Client: The target is a MutT/nudix family protein from Saccharospirillaceae.

Target sequence: MIEPSLTAAMRHALVTYQPKKLSLDRPKAAVLVPIHTDPEPSVLLTVRASHLNSHPGQVSFPGGMMEPIDPNLAHTALRETEEEVGLSPSGIDVIGELSTAYSKDGVLVYPFVGIVSDPYQSVASPDEIAEIFHVPWQFFASQAPELQAIDRHGMSFHIPHFHYEGHHIWGMTAMILLELINLIEGTDWPTPDFTLATRPGETP

Starting nanobody, numbered sequentially along its chain: QLQLVESGGGLVQAGGSLRLSCTASGSTFGMGWFRQGPGKEREFVAVINLTLGSTYYVDSVKGRFTISRDNAKNTLYLQMNSLKSEDTAVYYCAAIRQGNRGFAYWGKGTRVTVSS

Structure prediction before any mutation:
Amino acid sequence: MIEPSLTAAMRHALVTYQPKKLSLDRPKAAVLVPIHTDPEPSVLLTVRASHLNSHPGQVSFPGGMMEPIDPNLAHTALRETEEEVGLSPSGIDVIGELSTAYSKDGVLVYPFVGIVSDPYQSVASPDEIAEIFHVPWQFFASQAPELQAIDRHGMSFHIPHFHYEGHHIWGMTAMILLELINLIEGTDWPTPDFTLATRPGETP
Amino acid sequence: QLQLVESGGGLVQAGGSLRLSCTASGSTFGMGWFRQGPGKEREFVAVINLTLGSTYYVDSVKGRFTISRDNAKNTLYLQMNSLKSEDTAVYYCAAIRQGNRGFAYWGKGTRVTVSS
Repeated sequence: MIEPSLTAAMRHALVTYQPKKLSLDRPKAAVLVPIHTDPEPSVLLTVRASHLNSHPGQVSFPGGMMEPIDPNLAHTALRETEEEVGLSPSGIDVIGELSTAYSKDGVLVYPFVGIVSDPYQSVASPDEIAEIFHVPWQFFASQAPELQAIDRHGMSFHIPHFHYEGHHIWGMTAMILLELINLIEGTDWPTPDFTLATRPGETP
Repeated sequence: QLQLVESGGGLVQAGGSLRLSCTASGSTFGMGWFRQGPGKEREFVAVINLTLGSTYYVDSVKGRFTISRDNAKNTLYLQMNSLKSEDTAVYYCAAIRQGNRGFAYWGKGTRVTVSS
């Protein structure tokens, strides 16, 4: 008996999903949420190199700033993923977009979900990435996230935290993951709405 | 109101091909095809995300049907190859606009009959 695969469920949910989008005159970045299927469904994450100017040592998705060569932000996500972790754009099927995030540095971050179909292993670029690791989807699906309540400028936010094999996945990366988890698993854990947090002087 | 007008249905022999069209009167976020066979409930066939171009198909049509769109003409297509008698149905174009929680707009349908 063959059950529907996780990637089929993701494709179905994401093809019509309407993310909450921001359109501001701010620098733009894109990230890829890479979904591997072999040996089991998993999410590829990175640990940023300690010498980087922004977010050193943090767990993040592959990605980076939009450049003039990019015709759109999905291209930015794919280009930066290849540069950082060696995964070819031709082996990645971008199946959806998640809600726009707004970093504390004032950058709009556009997350894209991609299914990685090639048999090649990722290779970290040592100038940017200290480590590549995979988290089984079941890890996210089988537990409630740890939620840290914070109150800023009269608004209440919940910052999710995940701990996987010595890795601390939190902040924007965890917020993006939690949106995807809610969509795929049918849960309703609180996620930030960055369209409400873009008033001057506010950070998520 | 968004209007959807299908065309291209007809009678075709098994193993043959048809191309369905659906013209939308305004902008859409996503568009898809559904079908309803005799005495059956309406079932999903295919959908395309109009920003990313990503698609999703029901298993029974994978490899035989192709959904596509001409953005300049605001027209959705369904190319149906290797048709089988079980593909006989009224085919409906459906659309999602910004803010909808699913397919909220539907065409009147176009009939496809596959004879053996």

Consultant: Every structure here is a prediction, and every binding outcome is inferred from those structures rather than measured.

Client: The first mutant is S54M, where the binder's serine rests against target I95. Is it a stronger binder, a weaker one, or unchanged?

Consultant: Weaker, by prediction. It has no reliable placement on the target, perhaps because methionine is too long for the space beside that strand. The starting design remains the reference, meaning the best so far.

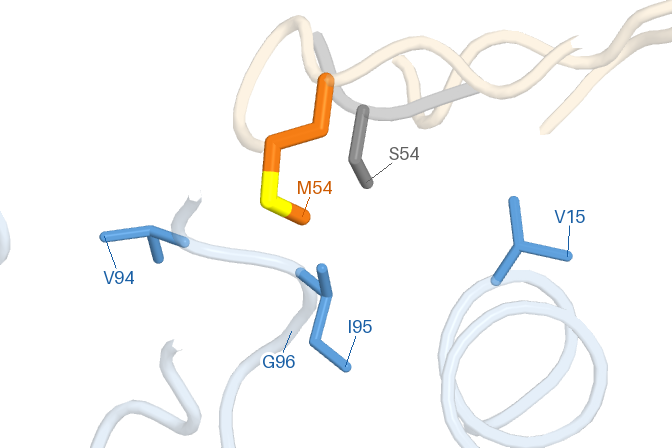
S54M near target V15, V94, I95 and G96, with the old side chain gray, the new one orange and target residues blue. Dashes in these pictures mark polar contacts in a single prediction; the text follows the consensus of the predictions, so the two can differ.

Client: Binder T28 and T51 make no consistent contact with the target. Would T28A with T51S be worth keeping?

Consultant: Yes, predicted binding improves greatly, and both edits enter the reference. Neither new residue makes a consistent contact either, though binder Y56 gains one with target V15. The binder's loops may settle differently, but the contacts don't explain so large a gain or say which edit matters.

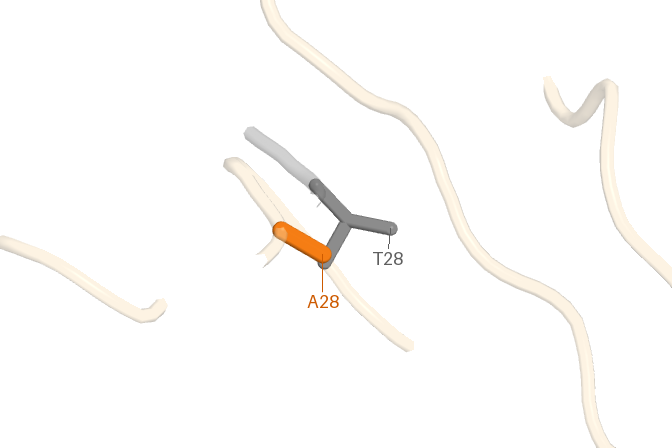
T28A, with no target residue near enough to be drawn.

Client: Binder F29 lies against target T16, Y17 and Q18, and binder I96 also meets T16. Does F29Y with I96S weaken or strengthen the association?

Consultant: It weakens it sharply in the prediction, leaving no dependable pose. Serine probably removes nonpolar packing against this target loop, though this mutant alone can't separate the edits.

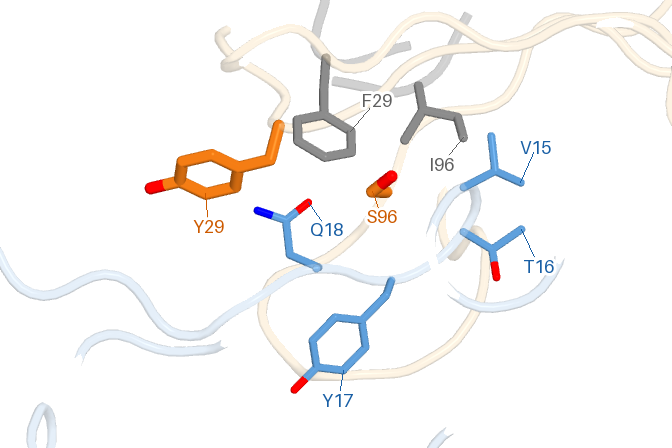
F29Y and I96S beside target V15, T16, Y17 and Q18.

Client: Binder G53 has no stable contact, while S54 touches target I95. With G53S and S54P, would the binder hold on more firmly?

Consultant: No, it is expected to hold far less firmly, and its position becomes uncertain. Losing glycine and adding proline both restrict the backbone, so either could distort this turn of the binder.

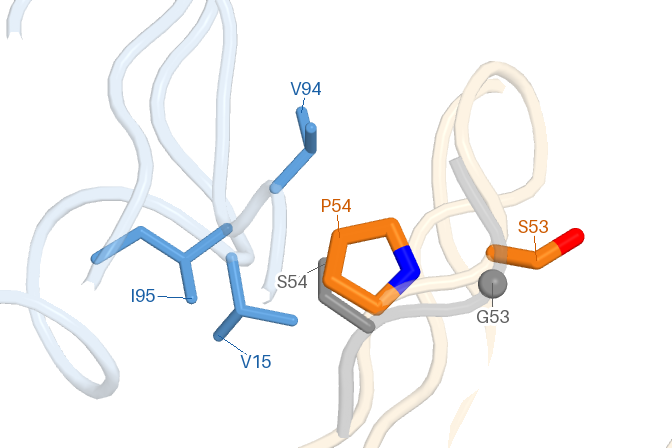
G53S and S54P near target V15, V94 and I95.

Client: Binder N49 touches target V15 and hydrogen-bonds to its backbone, while Y56 covers target R11, H12 and V15. Does N49Y with Y56I bind more tightly or more loosely than the reference?

Consultant: Much more loosely, as modelled, with no convincing bound arrangement. The pair removes both a hydrogen-bonding amide and a ring that lies on the target helix, and either loss could be responsible.

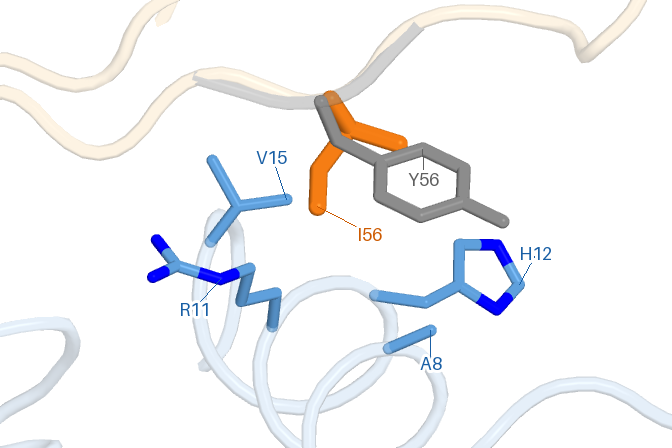
Y56I, overlaid on the earlier design's pose, with target A8, R11, H12 and V15.

Client: N49I alone replaces the amide that bonds to target V15. Stronger, weaker or no change?

Consultant: A far weaker predicted binder, without a trustworthy pose. Isoleucine is close to asparagine in size, but its branched side chain cannot hydrogen-bond. That suggests nonpolar contact with V15 is not enough, and the backbone at the helix end needs a polar partner.

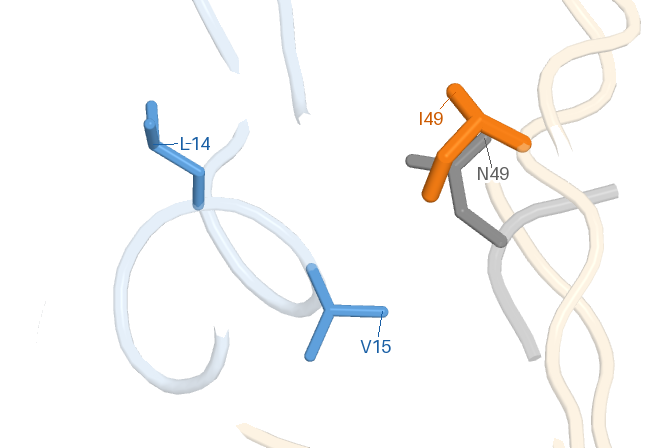
N49I beside target L14 and V15.

Client: Binder L50 has no lasting contact, and Y56 sits on target R11, H12 and V15. Are L50V and Y56F worth adopting?

Consultant: Yes, computed binding improves, and both join the reference. V50 still makes no lasting contact, while F56 keeps the same helix partners, so that packing doesn't need the hydroxyl. A less polar ring may suit the surface better, but the gain could also come from L50V.

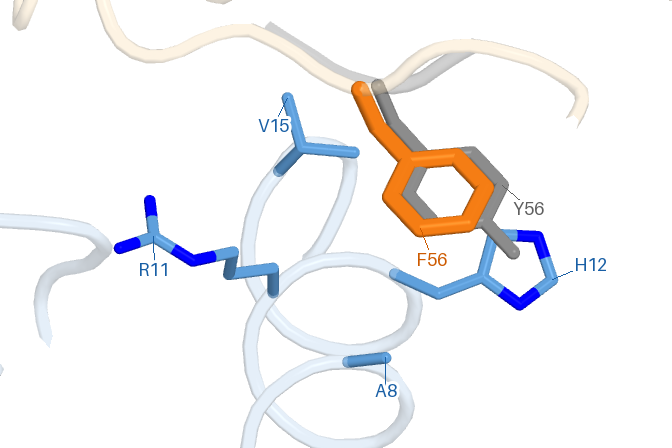
Y56F with target A8, R11, H12 and V15.

Client: F29S with S54L changes the ring on target T16, Y17 and Q18 and the serine on target I95. Does that strengthen or weaken binding?

Consultant: It greatly weakens predicted binding, and no clear pose emerges. Serine probably covers too little of the target loop, while leucine may crowd the strand, as methionine seems to.

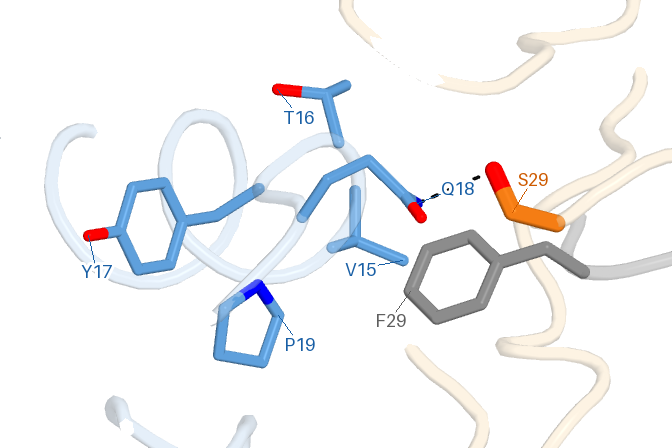
F29S alongside target V15 through P19.

Client: Would F29Y by itself, adding a hydroxyl to the ring on target T16, Y17 and Q18, give a firmer hold?

Consultant: No, the modelled hold is about as firm as before, so the reference keeps F29. Y29 retains those contacts and adds a hydrogen bond to the backbone of target Y17, which may only repay the cost of taking the hydroxyl out of water. This tolerance points to I96S as the likelier problem in the earlier pair.

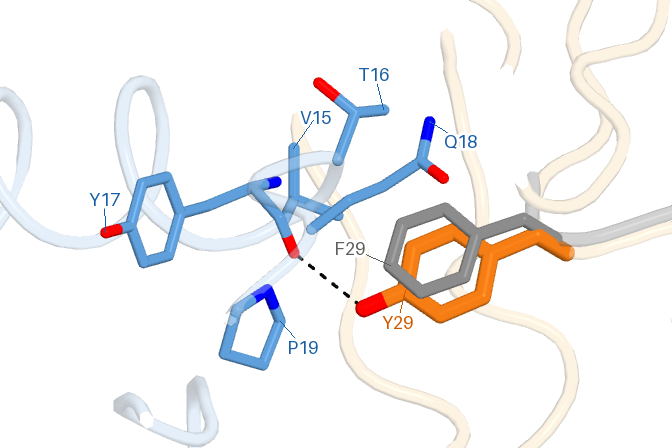
F29Y alongside target V15 through P19.

Client: Binder L52 contacts target G96 and F112, and F56 contacts target R11, H12 and V15. Is L52Q with F56L tighter or looser?

Consultant: Far looser, according to the prediction, and the binder can't be placed with confidence. Glutamine brings a polar group to a nonpolar patch, and leucine offers the helix less surface than a ring does. Both may contribute.

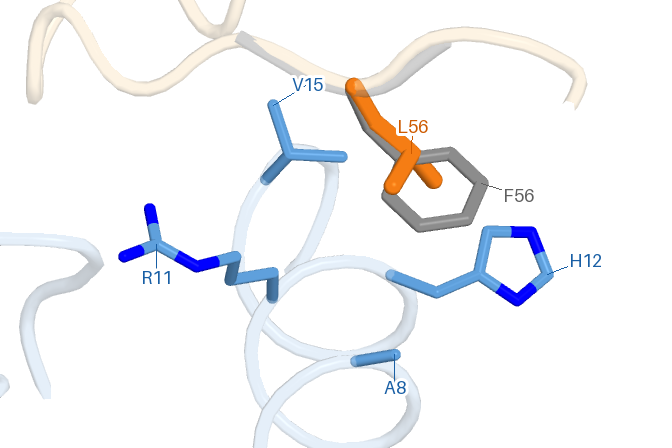
F56L, superimposed on the earlier design's pose, with target A8, R11, H12 and V15.

Client: How would you class N49Y alone, replacing the asparagine bonded to target V15: stronger, weaker or unchanged?

Consultant: Much weaker in the prediction, with no settled pose. Tyrosine probably cannot fit while reproducing the short amide's backbone bond. Together with N49I, this suggests that the position depends on asparagine's particular size and polarity.

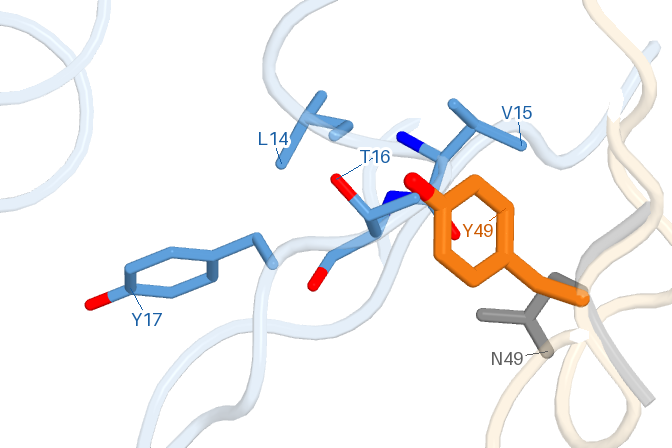
N49Y, laid onto the earlier design's pose, near target L14, V15, T16 and Y17.

Client: Binder F56 rests on target R11, H12 and V15, and N100 has a backbone hydrogen bond to target Q18. Would F56H with N100T be worth keeping?

Consultant: No, expected binding declines steeply. T100 preserves the backbone bond. H56 hydrogen-bonds to H12 and touches H12 and V15, but loses R11. A polar ring may be a poor substitute for phenylalanine despite the added bond, although threonine could also strain its own loop.

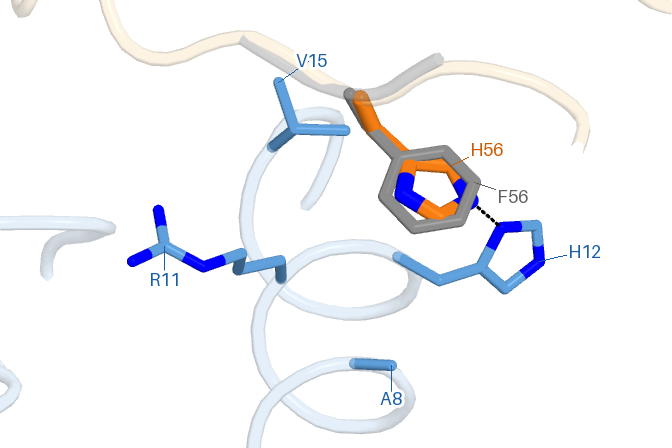
F56H with target A8, R11, H12 and V15.

Client: Binder L52 meets target G96 and F112, while Q98 only grazes target Q18. Does L52I with Q98G weaken or strengthen the association?

Consultant: It weakens the computed association greatly. I52 touches target V94, G96 and E97 but loses F112, and G98 still grazes Q18. Binder S54 gains a hydrogen bond to the backbone of target I95, and binder I96 reaches Q18. Losing F112, or loosening a loop with glycine, may outweigh those additions, but the contacts don't settle it.

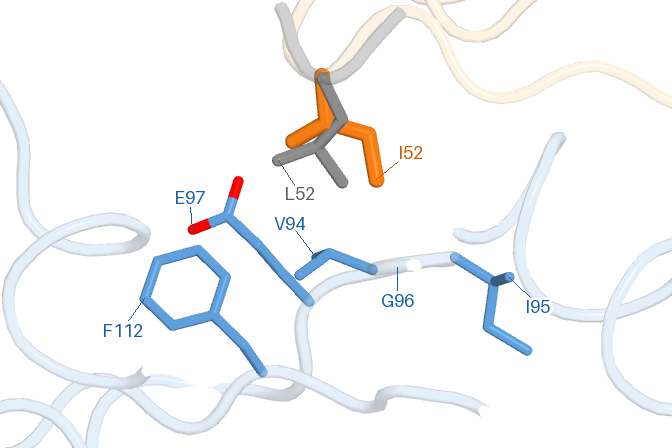
L52I among target V94, I95, G96, E97 and F112.

Client: Binder F29 spans target T16, Y17 and Q18, and T55 just brushes target V15. Would F29S with T55V hold on more firmly?

Consultant: No, far less firmly by prediction, and with no reliable pose. Both mutants containing F29S fare badly, which suggests the ring matters, though each carries a second edit.

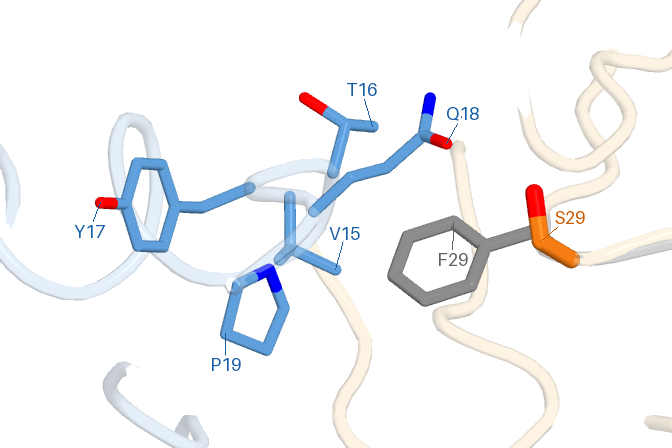
F29S, overlaid on the earlier design's pose, with target V15 through P19.

Client: Binder G30 has no regular contact with the target. Does G30A bind more tightly or more loosely than the reference?

Consultant: More tightly, as modelled, so it is carried forward. A30 makes only a glancing contact with target T16. Its methyl may fill a small gap or steady the backbone next to binder F29, since alanine is less flexible than glycine.

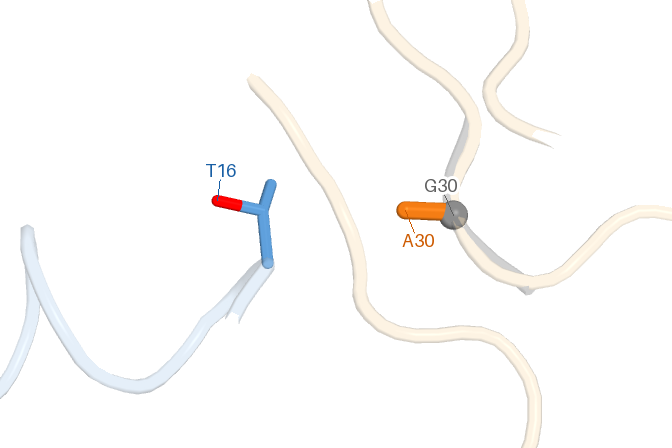
G30A beside target T16.

Client: F56N replaces the ring on target R11, H12 and V15 with a small amide. Stronger, weaker or no change?

Consultant: A weaker predicted binder. N56 keeps R11 but loses H12 and V15, so it is probably too small and polar to cover this face of the helix.

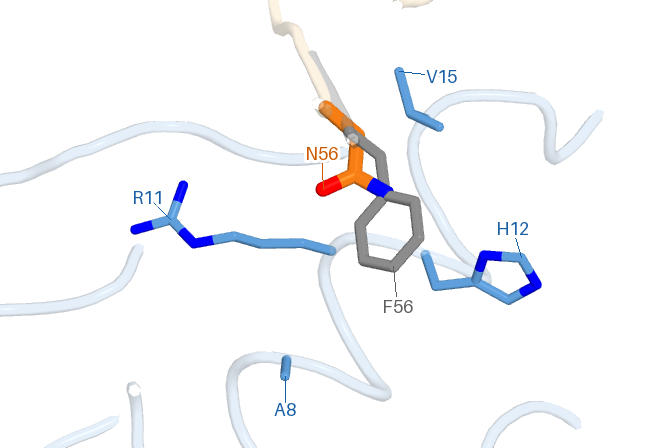
F56N with target A8, R11, H12 and V15.

Client: N49F with F56Q alters both the amide bonded to target V15 and the ring on target R11, H12 and V15. Is that pair worth adopting?

Consultant: No, computed binding falls a long way, and the pose is uncertain. Phenylalanine's side chain cannot supply the hydrogen bond, and glutamine lacks a broad nonpolar face. The result fits the other edits at these positions, though the share of each is unknown.

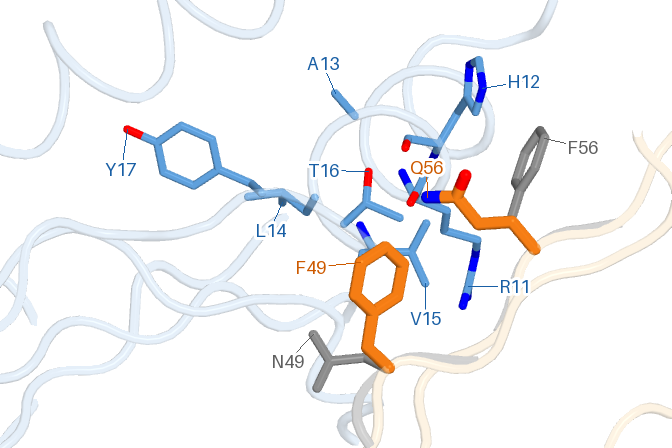
N49F and F56Q, superimposed on the earlier design's pose, with target R11 through Y17.

Client: With A30 now beside it, does F29Y, at the ring touching target T16, Y17 and Q18, strengthen or weaken the association?

Consultant: It does neither in the prediction, and F29 stays. Y29 again keeps the packing and bonds to the backbone of target Y17. The ring, common to both residues, seems to be what counts.

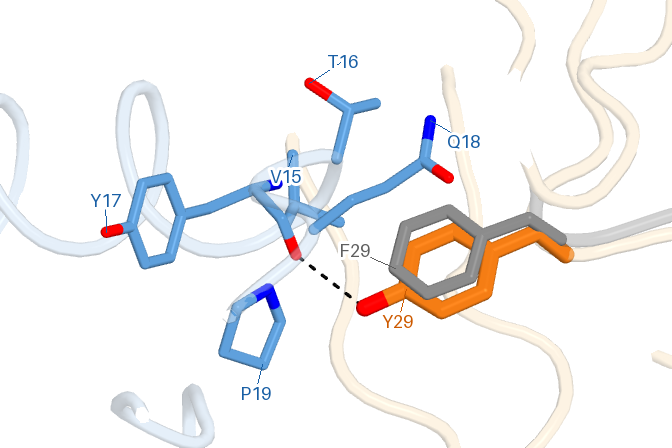
F29Y next to target V15 through P19.

Client: Which design ranks best overall?

Consultant: The one carrying T28A, G30A, L50V, T51S and Y56F. It is predicted to bind far better than the start, with a confidently modelled interface.

Its sequence: QLQLVESGGGLVQAGGSLRLSCTASGSAFAMGWFRQGPGKEREFVAVINVSLGSTFYVDSVKGRFTISRDNAKNTLYLQMNSLKSEDTAVYYCAAIRQGNRGFAYWGKGTRVTVSS

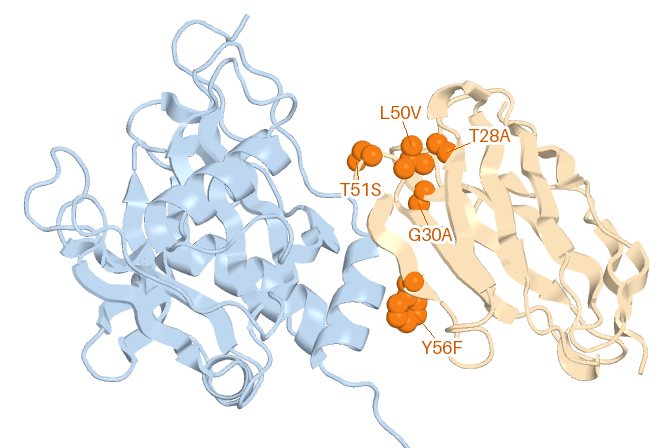
The whole final complex, with the target pale blue, the binder pale orange and side chains that differ from the start as orange spheres.

Client: What does this target want from a binder?

Consultant: The predictions favor two aromatic rings: phenylalanine at binder position 56, across target R11, H12 and V15, and phenylalanine or tyrosine at 29, along target T16 to Q18. They also favor asparagine at 49, bonded to the backbone of target V15. Binder V47 and I96 add nonpolar contact with target V15 and T16 respectively, while binder G99 and N100 make backbone bonds to target Q18.

On the target's strands, the favored design sets a small serine at 54 against target I95 and a leucine at 52 against target G96 and F112, though no single edit isolates that leucine. At the edge, alanine is preferred to glycine at 30. Binder A28 with S51, and V50 with F56, are supported as pairs.

The predictions argue against replacing N49, putting bulk or proline at 54, shrinking 29 or 96 to serine, or making 56 smaller or more polar, although several of these warnings rest on paired edits. An added hydrogen bond is no assurance of better predicted binding, especially when packing is lost with it.